Engineer: A loop lysine, the first of three lysines in a row, stands out at this site on the ribonuclease P protein component from Bacillota.

The target sequence: MKKAYRIKKADEFTEIIKNRQFYKSKGIILYVRKRKEDIPRVGITVKKKIGNAVVRNKVKRQVRMMVQEIYSFEEDFDSILLIREDYLENDYKNNKNNLERIVKQVRIKK

The starting nanobody: EVQLVESGGGVVQPGGSLRLSCAASGFDVDDDFTYWYRQAAGIERELIASIIDDGTTGYVDSVKGRFTISRDNSENTMYLQMNSLRAEDTGLYYCASYIISVDGNSFTQAEYWGQGTLVTVSS

Structure prediction before any mutation:
């Protein structure tokens, strides 16, 4: 995932999460808001409960790969992906399928 | 119980420095989003600095290069190092955290604030 699409500021993370529009699946919660820039922005946060830093970094890398495969980067919403401990109960393919399903459910009112 | 307790405020001359501390309990400062706000008299509370779980920081333009947010995970404490202080930096400084708790089917999210610590920059 290109650096330009990554959410880099903590205040952007908080604004998206506090918008309280979210979609839940096993292992992944997707928070969204209406896109603020010309391109969609995506951030990833992994709860410490999932494991140590090595595990969390591996999970972040996997989720970035899923985002690259699922997103067109023309979406009309910004995203925060919160990864919870039951993510590890599925393999990569199943987690990707769950993410894709909830991404397709996103609707932004105009 | 989640608590945030600020300390380190005081009176300082222009050009001086202060280090604010925010001691956290009931959550880990590196597992959620934490940030500093300030409020001058008669003005709305302003977000000035933030830090997310991977240590990425953010600042508003008025404090960039002068203020540094950091944390010590072993002390469960967040800091705001304020250098080159100006009169317009006078105000009440709050630390805050937005905490997301996911345990099984339970899902909660809430924002928590400290009581504030006063910073006065005057000659």
């Amino acid at each position: 995932m290109k650096k330009a699409y990554r959410i880099k500021k903590a205040d952007e993370f908080t604004e998206i999460i506090k918008n309280r529009q979210f979609y839940k699946s096993k292992g992944i919660i997707l928070y969204v808001r209406k896109r603020k820039e010309d391109i969609p922005r995506v951030g990833i946060t992994v709860k410490k409960k999932i494991g140590n830093a090595v595990v969390r970094n591996k999970v972040k890398r996997q989720v970035r790969m899923m985002v690259q495969e699922i997103y067109s980067f023309e979406e009309d919403f910004d995203s925060i992906l919160l990864i919870r401990e039951d993510y590890l109960e599925n393999d990569y393919k199943n987690n990707k399928n769950n993410l894709e399903r909830i991404v397709k459910q996103v609707r932004i009112k105009k | 119980e989640v608590q945030l307790v600020e300390s380190g405020g005081g009176v300082v001359q222009p050009g001086g420095s202060l280090r604010l501390s925010c001691a956290a309990s009931g959550f880990d400062v590196d597992d959620d989003f934490t940030y500093w706000y300030r409020q001058a008299a008669g003005i709305e509370r302003e977000l000035i600095a933030s830090i997310i779980d991977d240590g990425t920081t953010g600042y508003v333009d008025s404090v960039k290069g002068r203020f540094t947010i950091s944390r010590d995970n072993s002390e469960n404490t967040m800091y705001l190092q304020m250098n080159s202080l100006r009169a317009e930096d006078t105000g009440l400084y709050y630390c805050a955290s937005y905490i997301i708790s996911v345990d099984g089917n339970s899902f909660t999210q809430a924002e928590y604030w400290g009581q504030g610590t006063l910073v006065t920059v005057s000659s």

Analyst: Every structure and outcome here is computed rather than measured, with designs ranked by their predicted interface. Numbering runs sequentially along each chain, without an antibody scheme.

Engineer: The first round makes V102→I, F107→Y and Q109→P in the nanobody's CDR3. V102 rests on target R84 and F107 on target F22 and I29, while Q109 touches target R20 and hydrogen-bonds to target Y31. What happens?

Analyst: It ranks far worse than the start, with no reliable pose. Proline cannot replace glutamine's hydrogen bond, which may contribute.

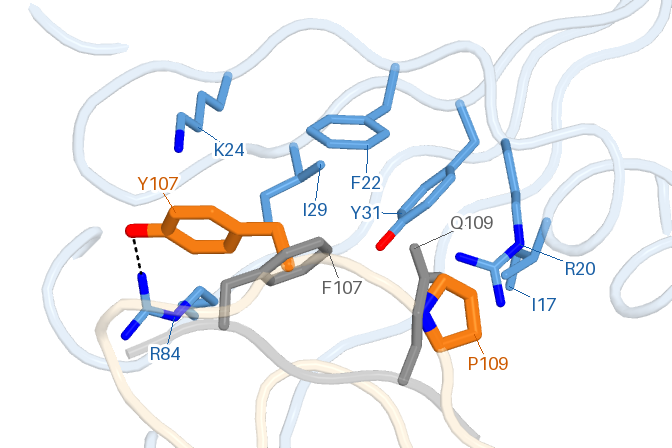
F107→Y and Q109→P near target F22, I29 and Y31, with old side chains gray, new ones orange and target residues blue. The close-ups each come from a single predicted structure, whose polar contacts are dashed; the description keeps to bonds found in a majority of the models.

Engineer: What about F33→H in CDR1, I52→F in CDR2 and E111→Q in CDR3? F33 covers target F13, I17 and T45, I52 meets target A10 and F13, and E111 pairs with target K18.

Analyst: Far worse, and the placement is uncertain. Polarity and extra bulk may disturb the nonpolar helix face, while glutamine forfeits a charge pair.

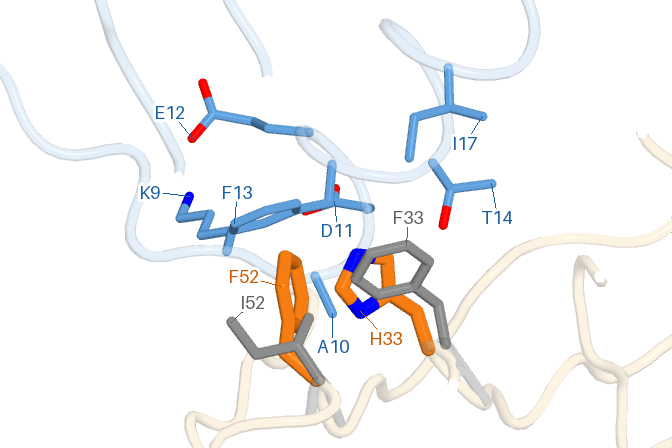
F33→H and I52→F, laid onto the earlier pose, near target A10, F13 and I17.

Engineer: Next are D30→A in CDR1, with Y98→Q and F107→Y in CDR3. D30 forms a salt bridge with target K48, Y98 lies on target I17 and K18 and hydrogen-bonds to target R20, and F107 covers target F22 and I29.

Analyst: This ranks much worse, without a dependable pose. Losing an acid and an aromatic ring could each hurt.

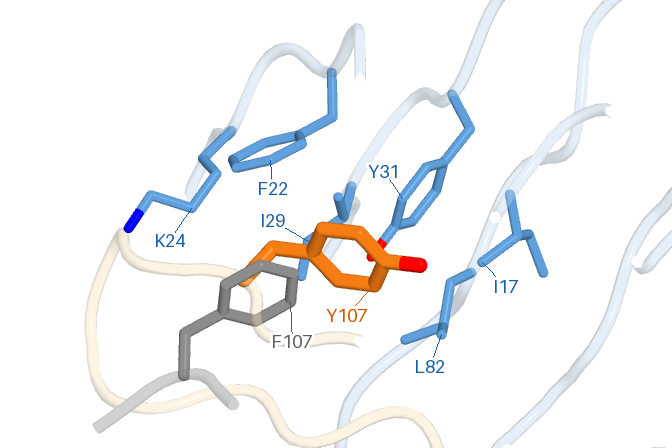
F107→Y, laid onto the earlier pose, near target F22 and I29.

Engineer: And D30→E, I100→V and Q109→D? D30 pairs with target K48 and Q109 bonds to target Y31. CDR3's I100 nestles against target I17, Y31 and L82, its backbone bonding to target K47.

Analyst: The ranking is far worse, and no convincing complex emerges. Shorter CDR3 side chains might fall short of target Y31.

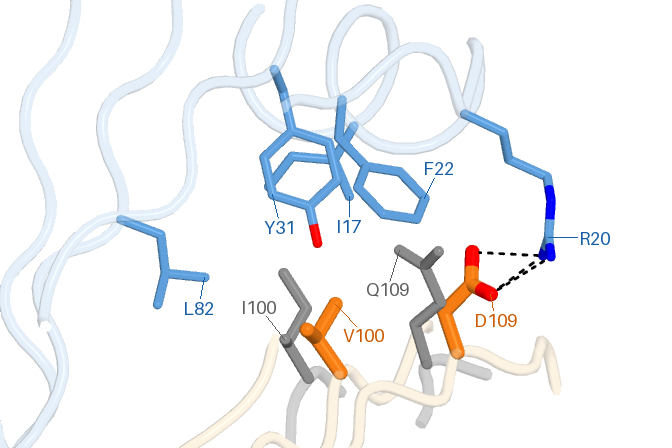
I100→V and Q109→D near target I17, Y31 and L82.

Engineer: How about D32→E in CDR1, with D103→P and F107→W in CDR3? The aspartates pair with target K47 and K49 respectively, and F107 sits on target F22 and I29.

Analyst: Worse, so the start remains the incumbent. Tryptophan may be too bulky, or proline may bend the loop, but the pose is too uncertain to say.

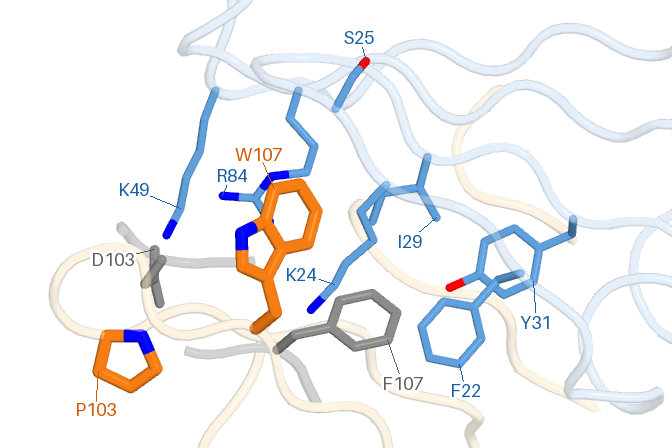
F107→W and D103→P near target F22, I29 and K49.

Engineer: Now D53→P and T57→I in CDR2, with Y98→F. D53 hydrogen-bonds to target T45 and V46, T57 has no steady contact, and Y98 touches target I17, K18 and R20.

Analyst: It ranks better and becomes the incumbent. F98 lies against the same target residues without the hydrogen bond, while P53 and I57 only graze the target. Binder D31 shifts from target K48 to a salt bridge with target K49, binder D28 loses target K48, and binder Y35 gains target K18. The ring seems sufficient at 98, and proline may reshape CDR2, but no substitution earns the credit alone.

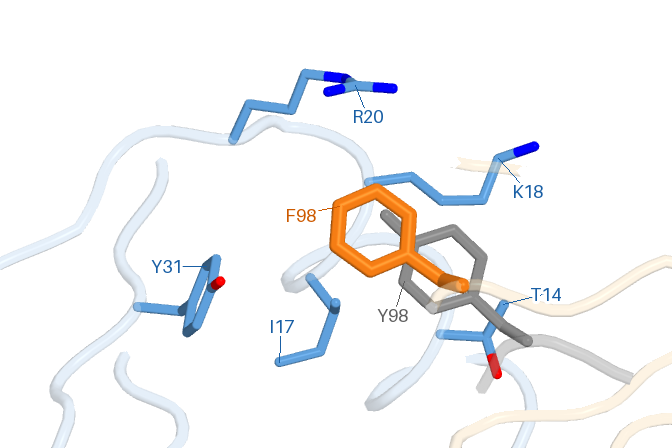
Y98→F near target I17, K18 and R20.

Engineer: From there, take F98→Q, V102→Y and Q109→V. F98 covers target I17, K18 and R20, V102 meets target R84, and Q109 hydrogen-bonds to target R20 and Y31.

Analyst: That round ranks far worse and yields no trustworthy pose. Losing both the ring and glutamine's side-chain bonds is a plausible cause.

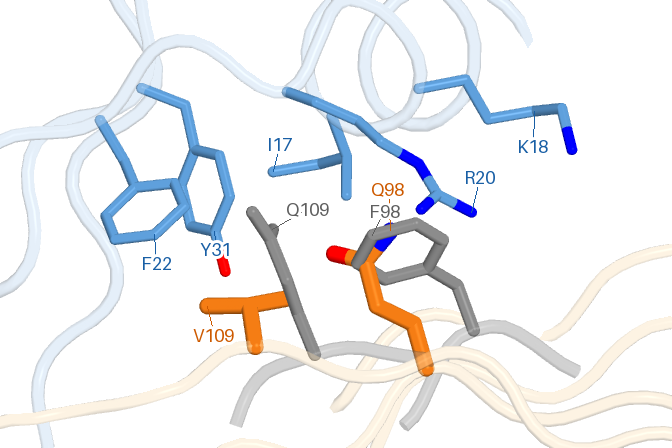
F98→Q and Q109→V near target I17, R20 and Y31.

Engineer: What of D32→N, with I99→V and D103→S in CDR3? D32 now only brushes target K47, and the others have no lasting contact.

Analyst: These rank better and carry forward. None of the new residues steadily touches the target, though binder D31 regains a hydrogen bond to target K48's backbone. Direct contacts don't explain the gain; loop shape might.

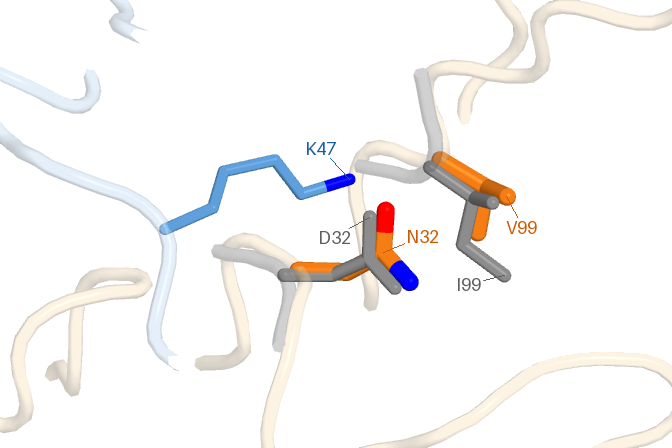
D32→N and I99→V, with target K47.

Engineer: Consider D31→Q and Y35→T in CDR1, with S50→M in CDR2. D31 bridges target K47 and K49, Y35 leans on target T14 and K18, and S50 skims target A10, D11 and T14.

Analyst: Far worse than the incumbent. Q31 touches target K49 without a salt bridge, T35 hardly reaches target T14, and M50 meets target A10 and F13. Binder D28 and D30 also lose their salt bridges, so weaker charge pairing probably outweighs the added packing.

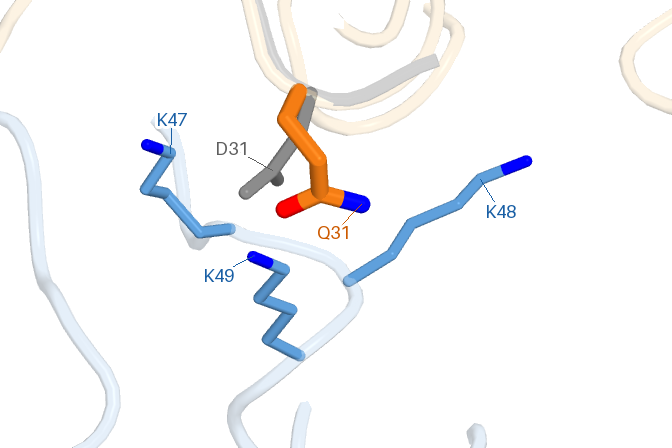
D31→Q beside target K47, K48 and K49.

Engineer: And D31→Y, S50→Q and I52→A? D31 holds those lysines, S50 skims the target helix, and I52 rests on target A10 and F13.

Analyst: The variant ranks much worse, its position unresolved. Tyrosine lacks the charge, and alanine probably leaves the helix poorly covered.

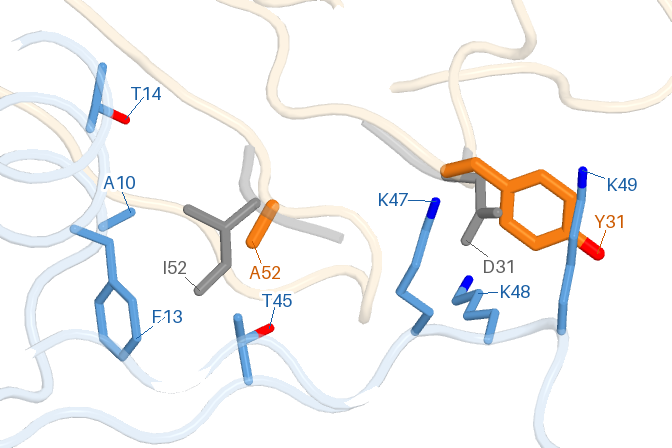
D31→Y and I52→A, laid onto the earlier pose, near target A10, F13, K47 and K49.

Engineer: Suppose D31→Y comes with I52→L and P53→Q. D31 and I52 start with those same contacts, and P53 lightly touches target T45, K47, K48 and L82.

Analyst: Again far worse. Y31 lies across target K47, K48 and K49, L52 keeps target A10 and F13, and Q53 hydrogen-bonds to the target backbone at T45 and K48. Binder positions 31 and 28 lose their salt bridges, which suggests that touching lysines is a poor substitute for matching their charge.

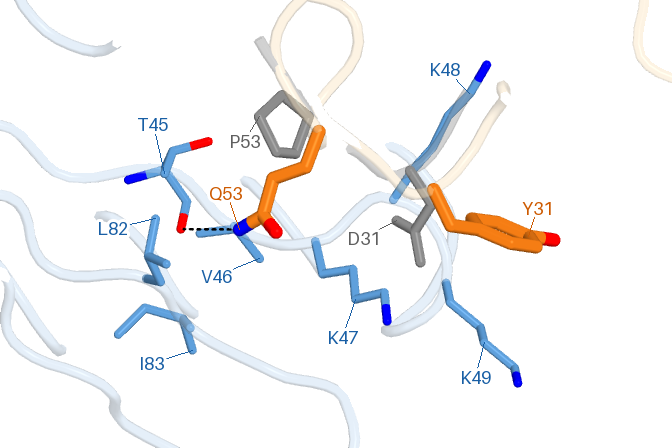
D31→Y and P53→Q near target T45, K47, K48 and K49.

Engineer: How do F33→N, Y35→W and S50→G fare? All face the target helix: F33 on its I17, Y35 on its T14 and K18, and S50 just within reach.

Analyst: They rank far worse, with no credible docking. Removing one ring and enlarging another may spoil the fit.

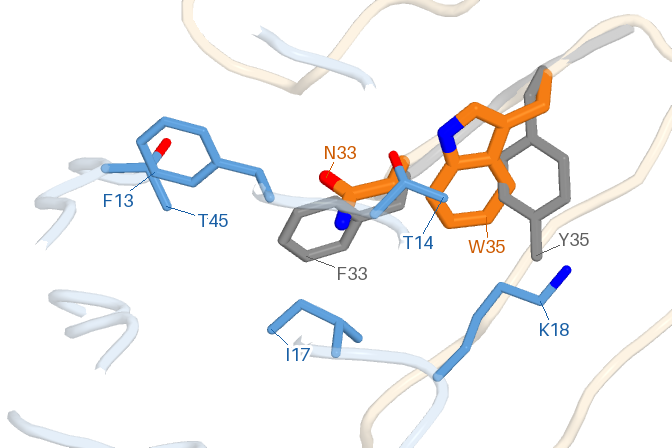
Y35→W and F33→N, laid onto the earlier pose, near target T14, I17 and K18.

Engineer: Then D30→W, Y35→D and F98→V? D30 pairs with target K48, while the two rings together cover target T14, I17, K18 and R20.

Analyst: Much worse, and the model cannot place it confidently. Charge pairing and aromatic cover are both reduced, and either could matter.

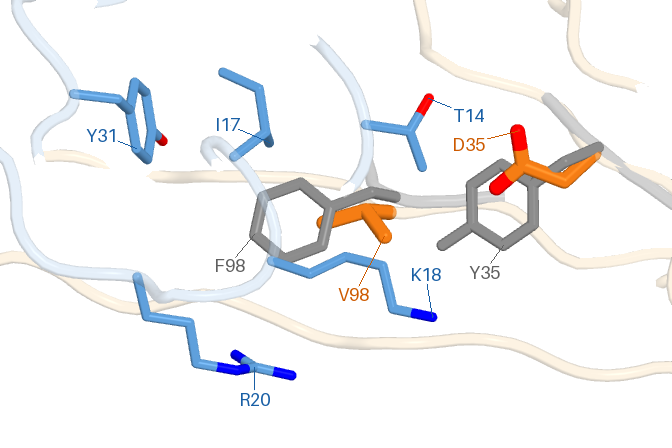
F98→V and Y35→D, laid onto the earlier pose, near target T14, I17, K18 and R20.

Engineer: What about I52→L, F98→Y and F107→Y? I52 touches target A10 and F13, F98 target I17, K18 and R20, and F107 target F22, K24 and I29.

Analyst: Modest as they look, they rank far worse. L52 keeps its partners, but Y98 retains only target I17. Y107 leaves target F22, reaching target R84 and bonding to target S25's backbone, while binder Q109 loses contacts with target R20. The hydroxyls may shift CDR3, though leucine's part is unknown.

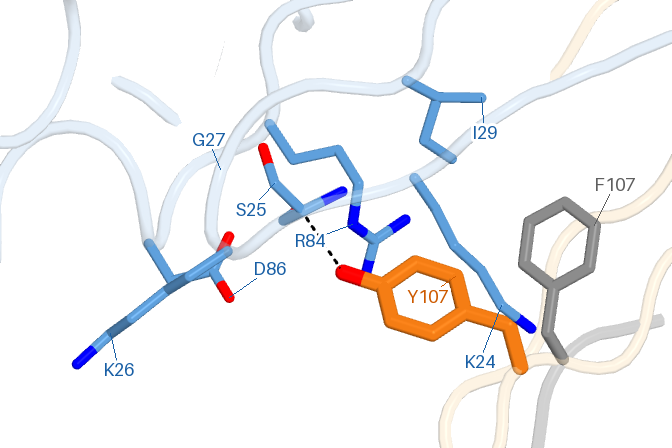
F107→Y near target K24, S25, I29 and R84.

Engineer: Take D28→A in CDR1, with S50→D and I52→V. D28 pairs with target K49, S50 grazes the helix, and I52 meets target A10 and F13.

Analyst: The result ranks worse. D50 hydrogen-bonds to target T14 and target D11's backbone, and V52 keeps its partners. However, A28 makes no steady contact and binder D31 also loses target K49, which may outweigh the new bonds.

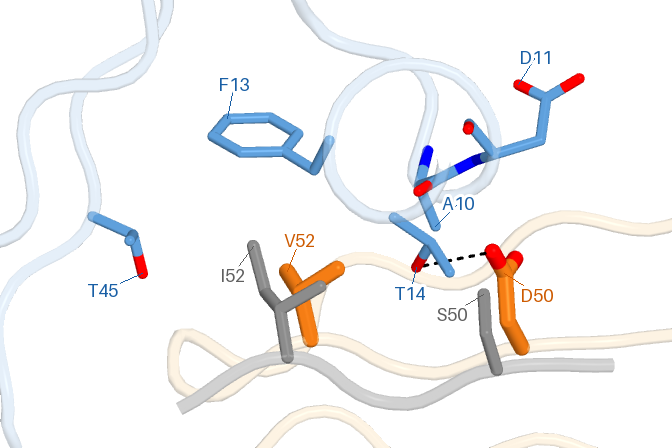
I52→V and S50→D near target A10, D11, F13 and T14.

Engineer: And D28→Y, F33→Y and S50→R? D28 holds target K49, F33 rests on target I17, and S50 lies just off the helix.

Analyst: This round ranks far worse, with no settled pose. Arginine may crowd the helix, and an acid is lost too.

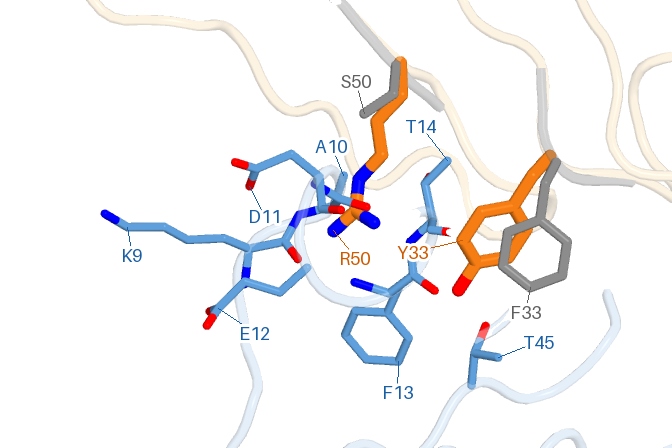
F33→Y and S50→R, laid onto the earlier pose, near target A10, D11, F13 and T14.

Engineer: Which design ranks best overall?

Analyst: The incumbent carrying D53→P, T57→I and Y98→F, then D32→N, I99→V and D103→S. It ranks far better than the start and has a confidently predicted interface, though real binding is unknown.

Its sequence: EVQLVESGGGVVQPGGSLRLSCAASGFDVDDNFTYWYRQAAGIERELIASIIPDGTIGYVDSVKGRFTISRDNSENTMYLQMNSLRAEDTGLYYCASFVISVSGNSFTQAEYWGQGTLVTVSS

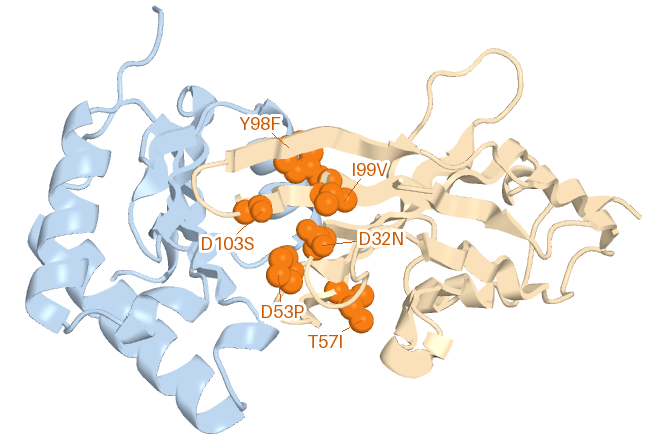
The whole final complex, target pale blue and binder pale orange, with side chains that differ from the start as orange spheres.

Engineer: What does this target want from a binder?

Analyst: Substitutions come in groups, so each preference is an inference. The predictions favor binder aspartates at 28, 30 and 31 facing target K47 to K49, with binder D54 and E111 pairing with target K60 and K18 respectively. They favor binder F33, Y35, I52 and F98 covering the helix around target F13 and I17, with a small serine at 50. In CDR3, they favor F107 on target F22 and I29, I100 against target Y31, and Q109 hydrogen-bonding to target R20 and Y31.

The binder's acids at 32, 53 and 103 appear dispensable. The predictions argue against removing the acids that still hold the lysines, stripping rings from the helix face, crowding position 50, or adding a hydroxyl or bulk at 107.